The target is the bacterial toxin HicA: MGKKEKILEQARRNPQGLSFDDFESLLLLCRWELKRQRGSHRFWYSPNKYRISIQPMKDGKAKAYQVKQFLETYDRENG

The starting antibody Fv, numbered sequentially along each chain, is: VH: QVQLQQSGAELVRPGTSVKVSCKASGYTFTRYSMEWIKQRPGQGLEWIGVISPNDGSANYNEKFRVKATLTADKSSSTAYMQLSSLTSDDSAVYFCARSWLDYWGQGTLVTVSA VL: DIVMTQAAPSVPVTPGESVSISCRSSKSFVEEDGKALLFWFLQRPGQSPQVLIYRASTRYSGVPDRFSGSGSGTAFTLRISRVEAEDVGVYYCMQGVEDPYTFGSGTRLEIK

Modelled complex:
Amino acid sequence: MGKKEKILEQARRNPQGLSFDDFESLLLLCRWELKRQRGSHRFWYSPNKYRISIQPMKDGKAKAYQVKQFLETYDRENG
Amino acid sequence: QVQLQQSGAELVRPGTSVKVSCKASGYTFTRYSMEWIKQRPGQGLEWIGVISPNDGSANYNEKFRVKATLTADKSSSTAYMQLSSLTSDDSAVYFCARSWLDYWGQGTLVTVSA
Amino acid sequence: DIVMTQAAPSVPVTPGESVSISCRSSKSFVEEDGKALLFWFLQRPGQSPQVLIYRASTRYSGVPDRFSGSGSGTAFTLRISRVEAEDVGVYYCMQGVEDPYTFGSGTRLEIK
């Protein structure tokens, strides 16, 4: 199981526990593009040009609903 | 303009290691992952793996998981691929390419010769 | 691993005519808006591959409109109309749906 698959499995099982850094590494390994950053908001585009806006929580974790948004888009494009 | 400049050709002996570099310019290095691709003479293209430049996380083709190690240095905008325990089967041209494969390095010829 | 098959290793063509290059996958791809993450590349002699088509049918910026991609499911085609001498090289299809990314074996375009 490669690094991408490990992070993806973690995101599916416990999106609340995913670190923001691991979330952004997952996006890169899935070939999403960080297009723009405004303040704490980071705008990522999927291979099919769907955009999500993400930002870290104060404790350095990803926001669970944003991880779920990514997963829905990822599954639609790659499933 | 986006450029990926790879290190020069390598002539090496079996059982040794080699490290190929890929210096990126013309875009923000940390916004795209980097792919590595192998091409043997008269043969097609094989995907080796992809690296996230942010933290060095990498995903490998299982065929290459022991052979290849991908790293990245954010401060120099350079990706690296190290090939270990070289054999004649490793003689090939190796390319780096930015995610979405829209820009490719010029290729690095690695020749493994006794 | 998904196997990508280009059945023809070479295709001869007379300049000014059209040619089609076929690619088949061992797995049917999920299609966002009807377009699979299927790529076509050209590698001219002595050069790196260059992308022509992504998402099965979308031309990359700067690619002439005489190159077109089509297909869905497991069968994909690159069509080159009005072939020119500069089109000589090896054409590869690639799936970008899952790791490992996999390429077809290549189809060499040769001018008669």

All structures here are computed, and the binding effects estimated from them have not been checked by experiment.

## Trial 1: VH P53D and D55E

Together, VH P53D and D55E are predicted to weaken binding greatly. In the starting design, VH P53 only grazes target L28, while VH D55 hydrogen bonds to target S25 and sits near the similarly charged target D22. The variant cannot be placed reliably, so its contacts are unknown. Extra negative charge beside an acidic helix could be responsible, as could losing a proline that shapes CDR-H2. The starting sequence remains the working design.

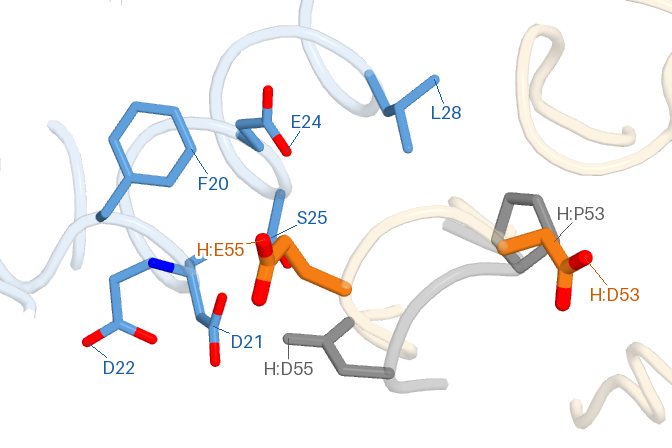
VH P53D and D55E are overlaid on the earlier pose near target D22, S25 and L28, with old side chains gray, new ones orange and target residues blue. These views use one predicted model apiece and draw its polar contacts as dashes; the description keeps to bonds found in a majority of the models.

## Trial 2: VH D102T and VL E32Y

Combining VH D102T with VL E32Y is predicted to strengthen binding. In CDR-L1, VL E32 forms a salt bridge with target R76 and a hydrogen bond with target Y50. The tyrosine gives these up, keeps contact with target N48 and reaches target E77, suggesting that a broad ring can serve in place of a charge here. VH 102, in CDR-H3, makes no lasting contact before or after, though it could act indirectly. Both mutations enter the working design.

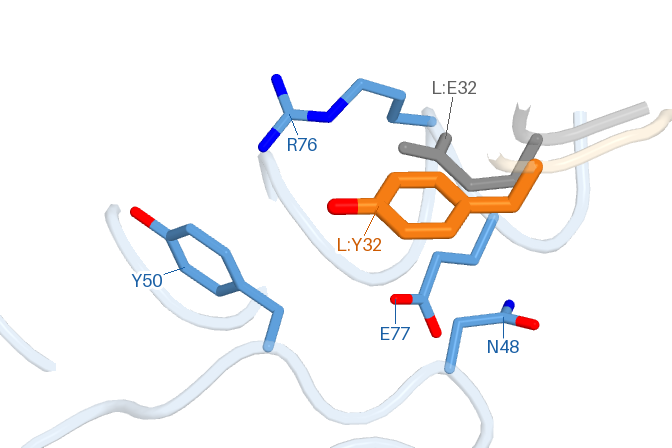
VL E32Y is shown with target N48, Y50, R76 and E77.

## Trial 3: VH S33L and VL R55V

VH S33L with VL R55V is predicted to destabilize the complex severely. VH S33, in CDR-H1, rests against target L28 and hydrogen bonds to its backbone, and VL R55, in CDR-L2, hydrogen bonds to target N48. Neither hydrophobic replacement can make those bonds, and leucine may be too large for the serine's place. That is only an inference, since the variant has no dependable pose. Neither mutation is kept.

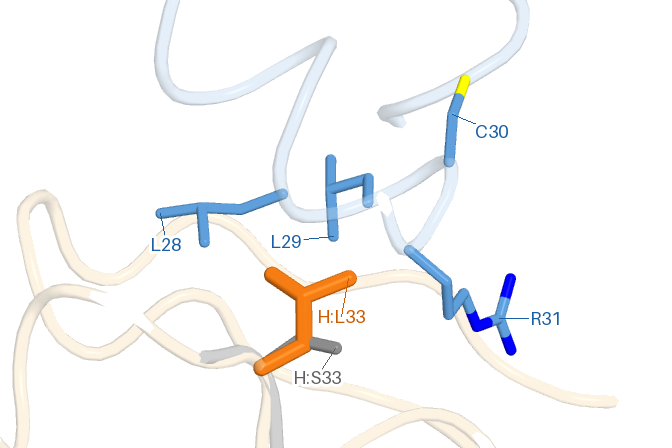
VH S33L is overlaid on the earlier pose beside target L28, L29, C30 and R31.

## Trial 4: VH S52N and VL Y32I

The pair VH S52N and VL Y32I is predicted to impair binding. VH S52, in CDR-H2, lies against target S25, L28 and L29. Asparagine adds a hydrogen bond to target S25, but VH S33 loses its bond to the target L28 backbone and VH N54 loses its contact with that leucine, as though the larger side chain displaces its neighbors. Meanwhile, VL I32 touches target R76 instead of N48 and E77. Either mutation could carry the cost, and both are dropped.

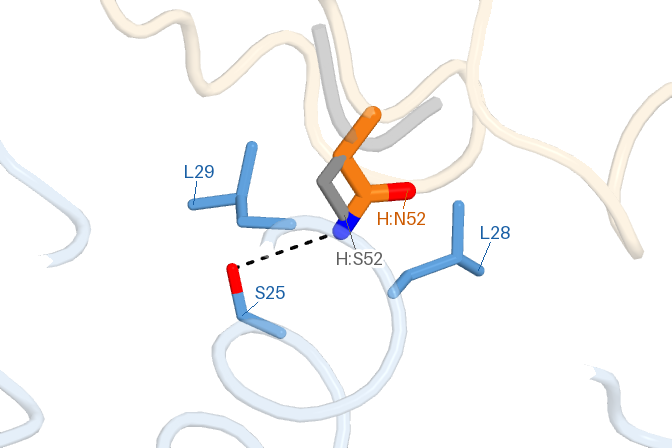
VH S52N appears next to target S25, L28 and L29.

## Trial 5: VH S33L and VL Y32L

Introducing VH S33L and VL Y32L is predicted to weaken binding sharply. No trustworthy pose emerges to show what replaces the serine's bond to the target L28 backbone or the tyrosine's contacts with target N48 and E77. VH S33L has now given the same result with different partners, which makes it the main suspect, although it is not tested alone. The working design is unchanged.

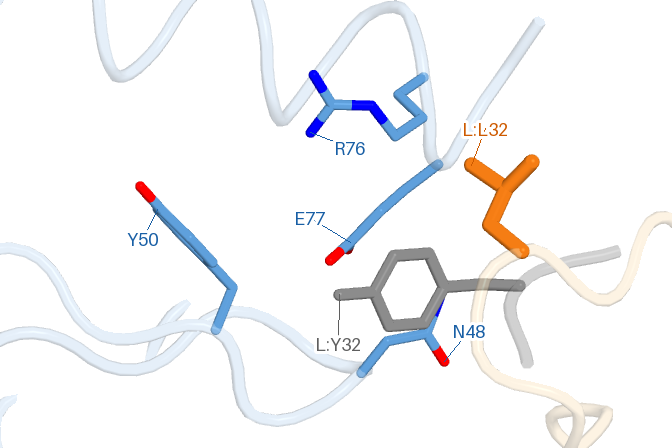
VL Y32L is drawn with target N48, Y50, R76 and E77.

## Trial 6: VH Y32S and W100F

VH Y32S plus W100F is predicted to stabilize the complex. In CDR-H3, phenylalanine preserves the tryptophan's packing against target R31 and P47 but cannot hydrogen bond to the target R31 backbone. In CDR-H1, serine loses the tyrosine's packing against target E33 while still hydrogen bonding to it.

New interactions appear nearby: VH R98 forms a salt bridge with target E33, VH S99 hydrogen bonds to the same glutamate, and the backbones of VH R31 and target L34 pair up. The smaller side chains may let these loops settle closer, though the credit cannot be divided. Both mutations are carried forward.

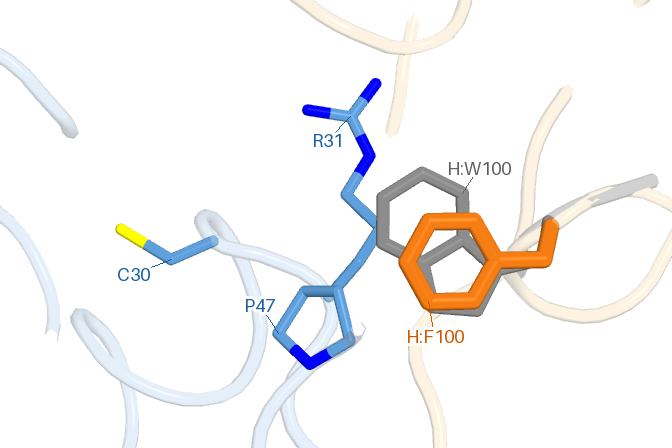
VH W100F is shown beside target C30, R31 and P47.

## Trial 7: VH S32D and F100D

Making VH S32D and F100D together is predicted to impair binding heavily. The model finds no convincing arrangement, so only the old contacts offer clues. Aspartate at VH 32 would face target E33, replacing a hydrogen bond with likely repulsion. At VH 100 it removes the ring lying against target R31 and P47, and an opposite charge near that arginine does not rescue the pair. The working design keeps VH S32 and F100.

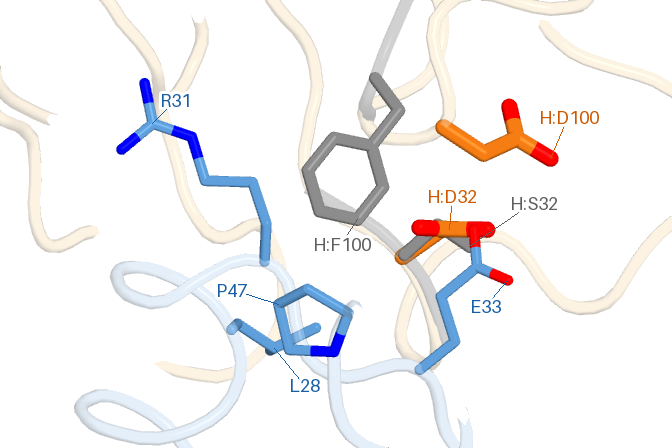
VH S32D and F100D are overlaid on the earlier pose with target L28, R31, E33 and P47.

## Trial 8: VH S52A

On its own, VH S52A is predicted to improve binding. Alanine stays against target L28 and L29 and lets go of target S25, which gains a hydrogen bond from VH N54. Some packing disappears, between VH S33 and target L28 and between VL V30 and target N78. A plausible reading is that a small nonpolar group suits these leucines better than a hydroxyl or the larger amide of trial 4. The mutation joins the working design.

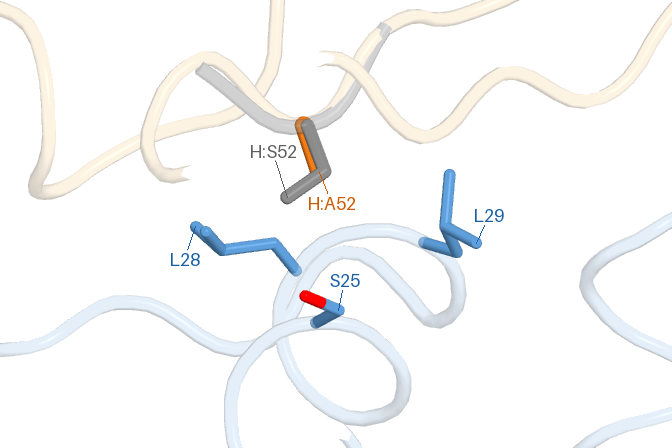
VH S52A is drawn alongside target S25, L28 and L29.

## Trial 9: VH V50I

VH V50I is predicted to leave binding about the same. This CDR-H2 valine touches target R31, and isoleucine keeps that contact while also reaching target L29. The extra carbon seems to fit, but more contact brings no clear benefit, so valine stays.

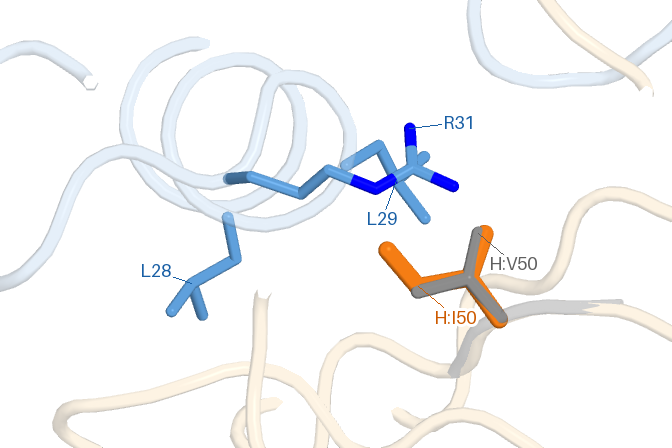
VH V50I appears with target L28, L29 and R31.

## Trial 10: VL D99F

The single mutation VL D99F is predicted to destabilize the complex greatly. This CDR-L3 aspartate forms salt bridges with target K4 and R31, whereas phenylalanine merely leans against target K4. Target R31 also loses its hydrogen bond with VL Y101 and its contact with VH V50. The carboxylate appears to organize the site around that arginine, which outweighs any repulsion from nearby target E5. VL D99 is retained.

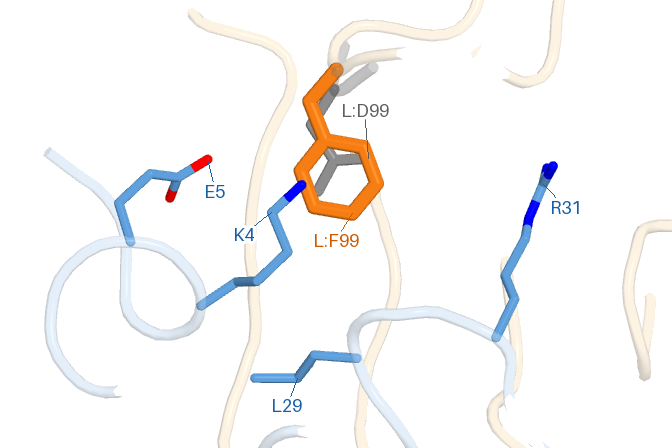
VL D99F is shown among target K4, E5, L29 and R31.

## Trial 11: VH N59H

VH N59H is predicted to weaken binding. From CDR-H2, the asparagine hydrogen bonds to target E5 and the backbone of target K3 and K4. Histidine keeps only the packing against target K4, and a new bond from VH S57 to target K3 does not compensate. The ring probably cannot reproduce the amide's donor and acceptor geometry. The working design keeps asparagine.

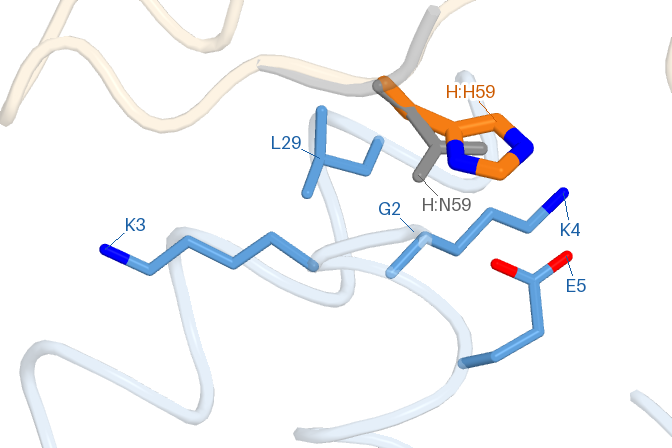
VH N59H is drawn near target G2, K3, K4 and E5.

## Trial 12: VH A52S and VL Y32E

Restoring two starting residues through VH A52S and VL Y32E is predicted to impair binding. Serine still touches target L28 and L29, but the bond from VH N54 to target S25 disappears, mirroring trial 8. VL Y32 by now spans target Y50, R76 and E77, while glutamate engages only R76, with a salt bridge. The result agrees with the earlier trials without isolating the tyrosine's contribution. Neither reversion is kept.

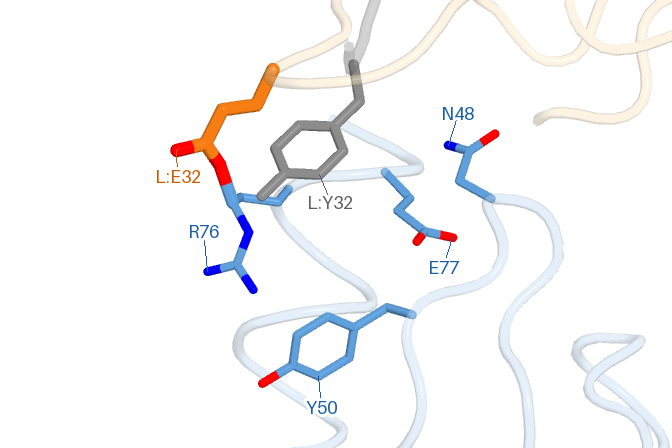
VL Y32E appears beside target N48, Y50, R76 and E77.

## Trial 13: VH R31H

With VH R31H, predicted binding is essentially unchanged. Both residues lie against target L34 and make the same backbone-to-backbone hydrogen bond, and histidine adds a bond to that leucine's backbone. This CDR-H1 position may rely largely on its main chain. Arginine remains in the working design.

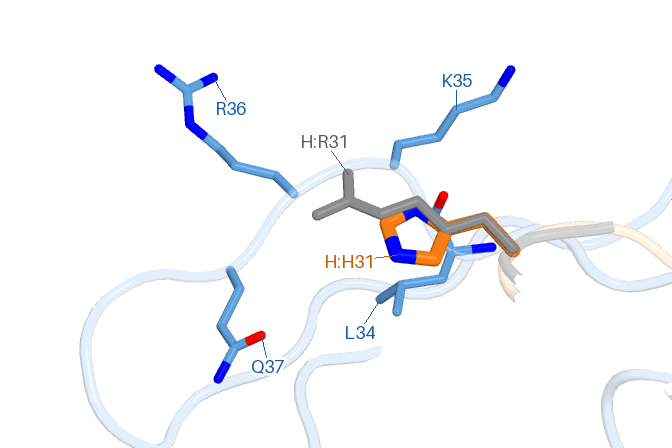
VH R31H is shown along target L34, K35, R36 and Q37.

## Trial 14: VH T30S and I51V

VH T30S and I51V together are predicted to have little effect on binding. Before and after, VH 30 in CDR-H1 only brushes target L28, as VH 51 in CDR-H2 does target L29. VH P53 gains contact with target L28, but trimming these marginal side chains seems to matter little. Neither mutation is adopted.

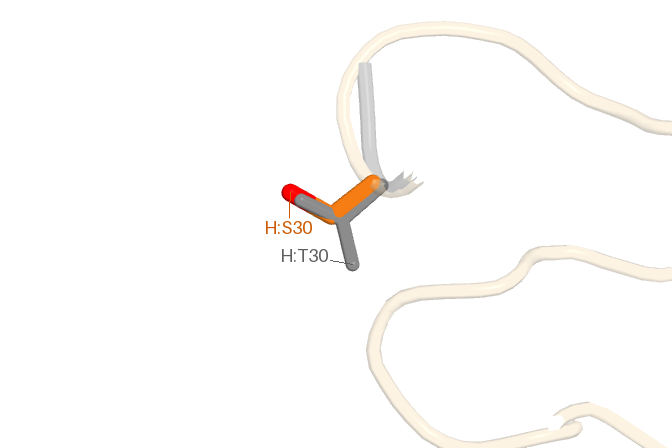
VH T30S is shown with no target residue close enough to draw.

## Trial 15: VL V30Y and R55G

Pairing VL V30Y with R55G is predicted to leave the complex about as stable as before. Tyrosine keeps the valine's contact with target G79 and adds target R76, while glycine loses the arginine's hydrogen bond and most of its contact with target N48. Elsewhere, VL K35 meets target N48 and VL L37 meets target E77. Gains and losses may cancel, or both may be small. The working design stays as it is.

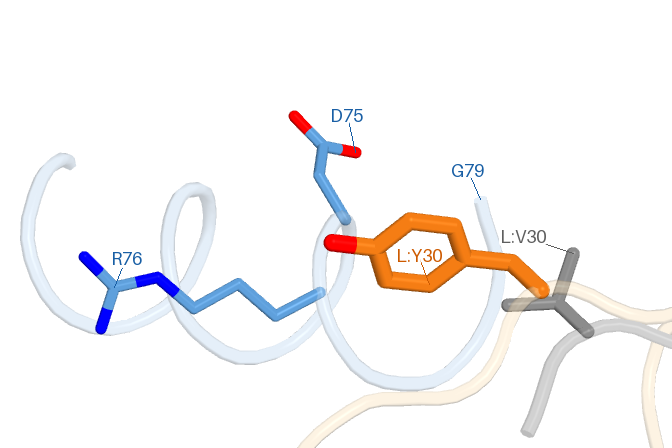
VL V30Y is drawn with target D75, R76 and G79.

## The final design

The best design is the one from trial 8, which carries VH Y32S, S52A, W100F and D102T plus VL E32Y and is predicted to bind far more strongly than the start.

Its sequence is: VH: QVQLQQSGAELVRPGTSVKVSCKASGYTFTRSSMEWIKQRPGQGLEWIGVIAPNDGSANYNEKFRVKATLTADKSSSTAYMQLSSLTSDDSAVYFCARSFLTYWGQGTLVTVSA VL: DIVMTQAAPSVPVTPGESVSISCRSSKSFVEYDGKALLFWFLQRPGQSPQVLIYRASTRYSGVPDRFSGSGSGTAFTLRISRVEAEDVGVYYCMQGVEDPYTFGSGTRLEIK

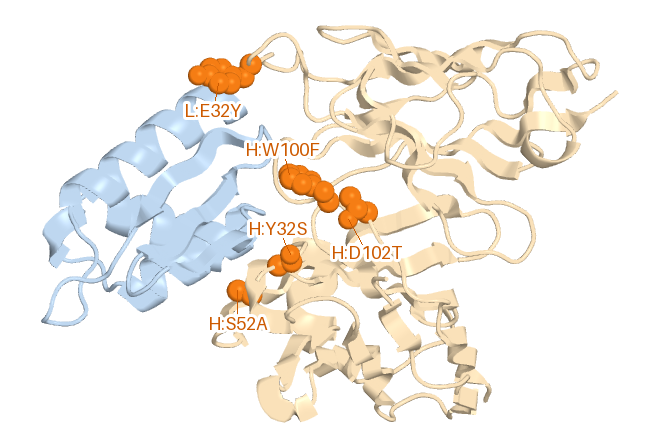
The whole final complex shows the target in pale blue, the binder in pale orange and the side chains that differ from the start as orange spheres.

## What HicA wants from a binder

The predictions favor surrounding target R31 with acids and rings: VL D99 and VH E35 supply salt bridges, and VL Y101 and VH F100 supply packing. VL D99 has the most direct support. They also favor an amide at VH 59 for the target's N-terminal residues and a small nonpolar side chain at VH 52 against target L28 and L29.

Evidence from paired mutations points to serine at VH 33 for the target L28 backbone, serine at VH 32 for target E33 together with phenylalanine at VH 100, and tyrosine at VL 32 near target Y50, R76 and E77. The models argue against removing the charge at VL 99 or the amide at VH 59 and, less directly, against bulk at VH 33 or new acids at VH 32, 53 and 100.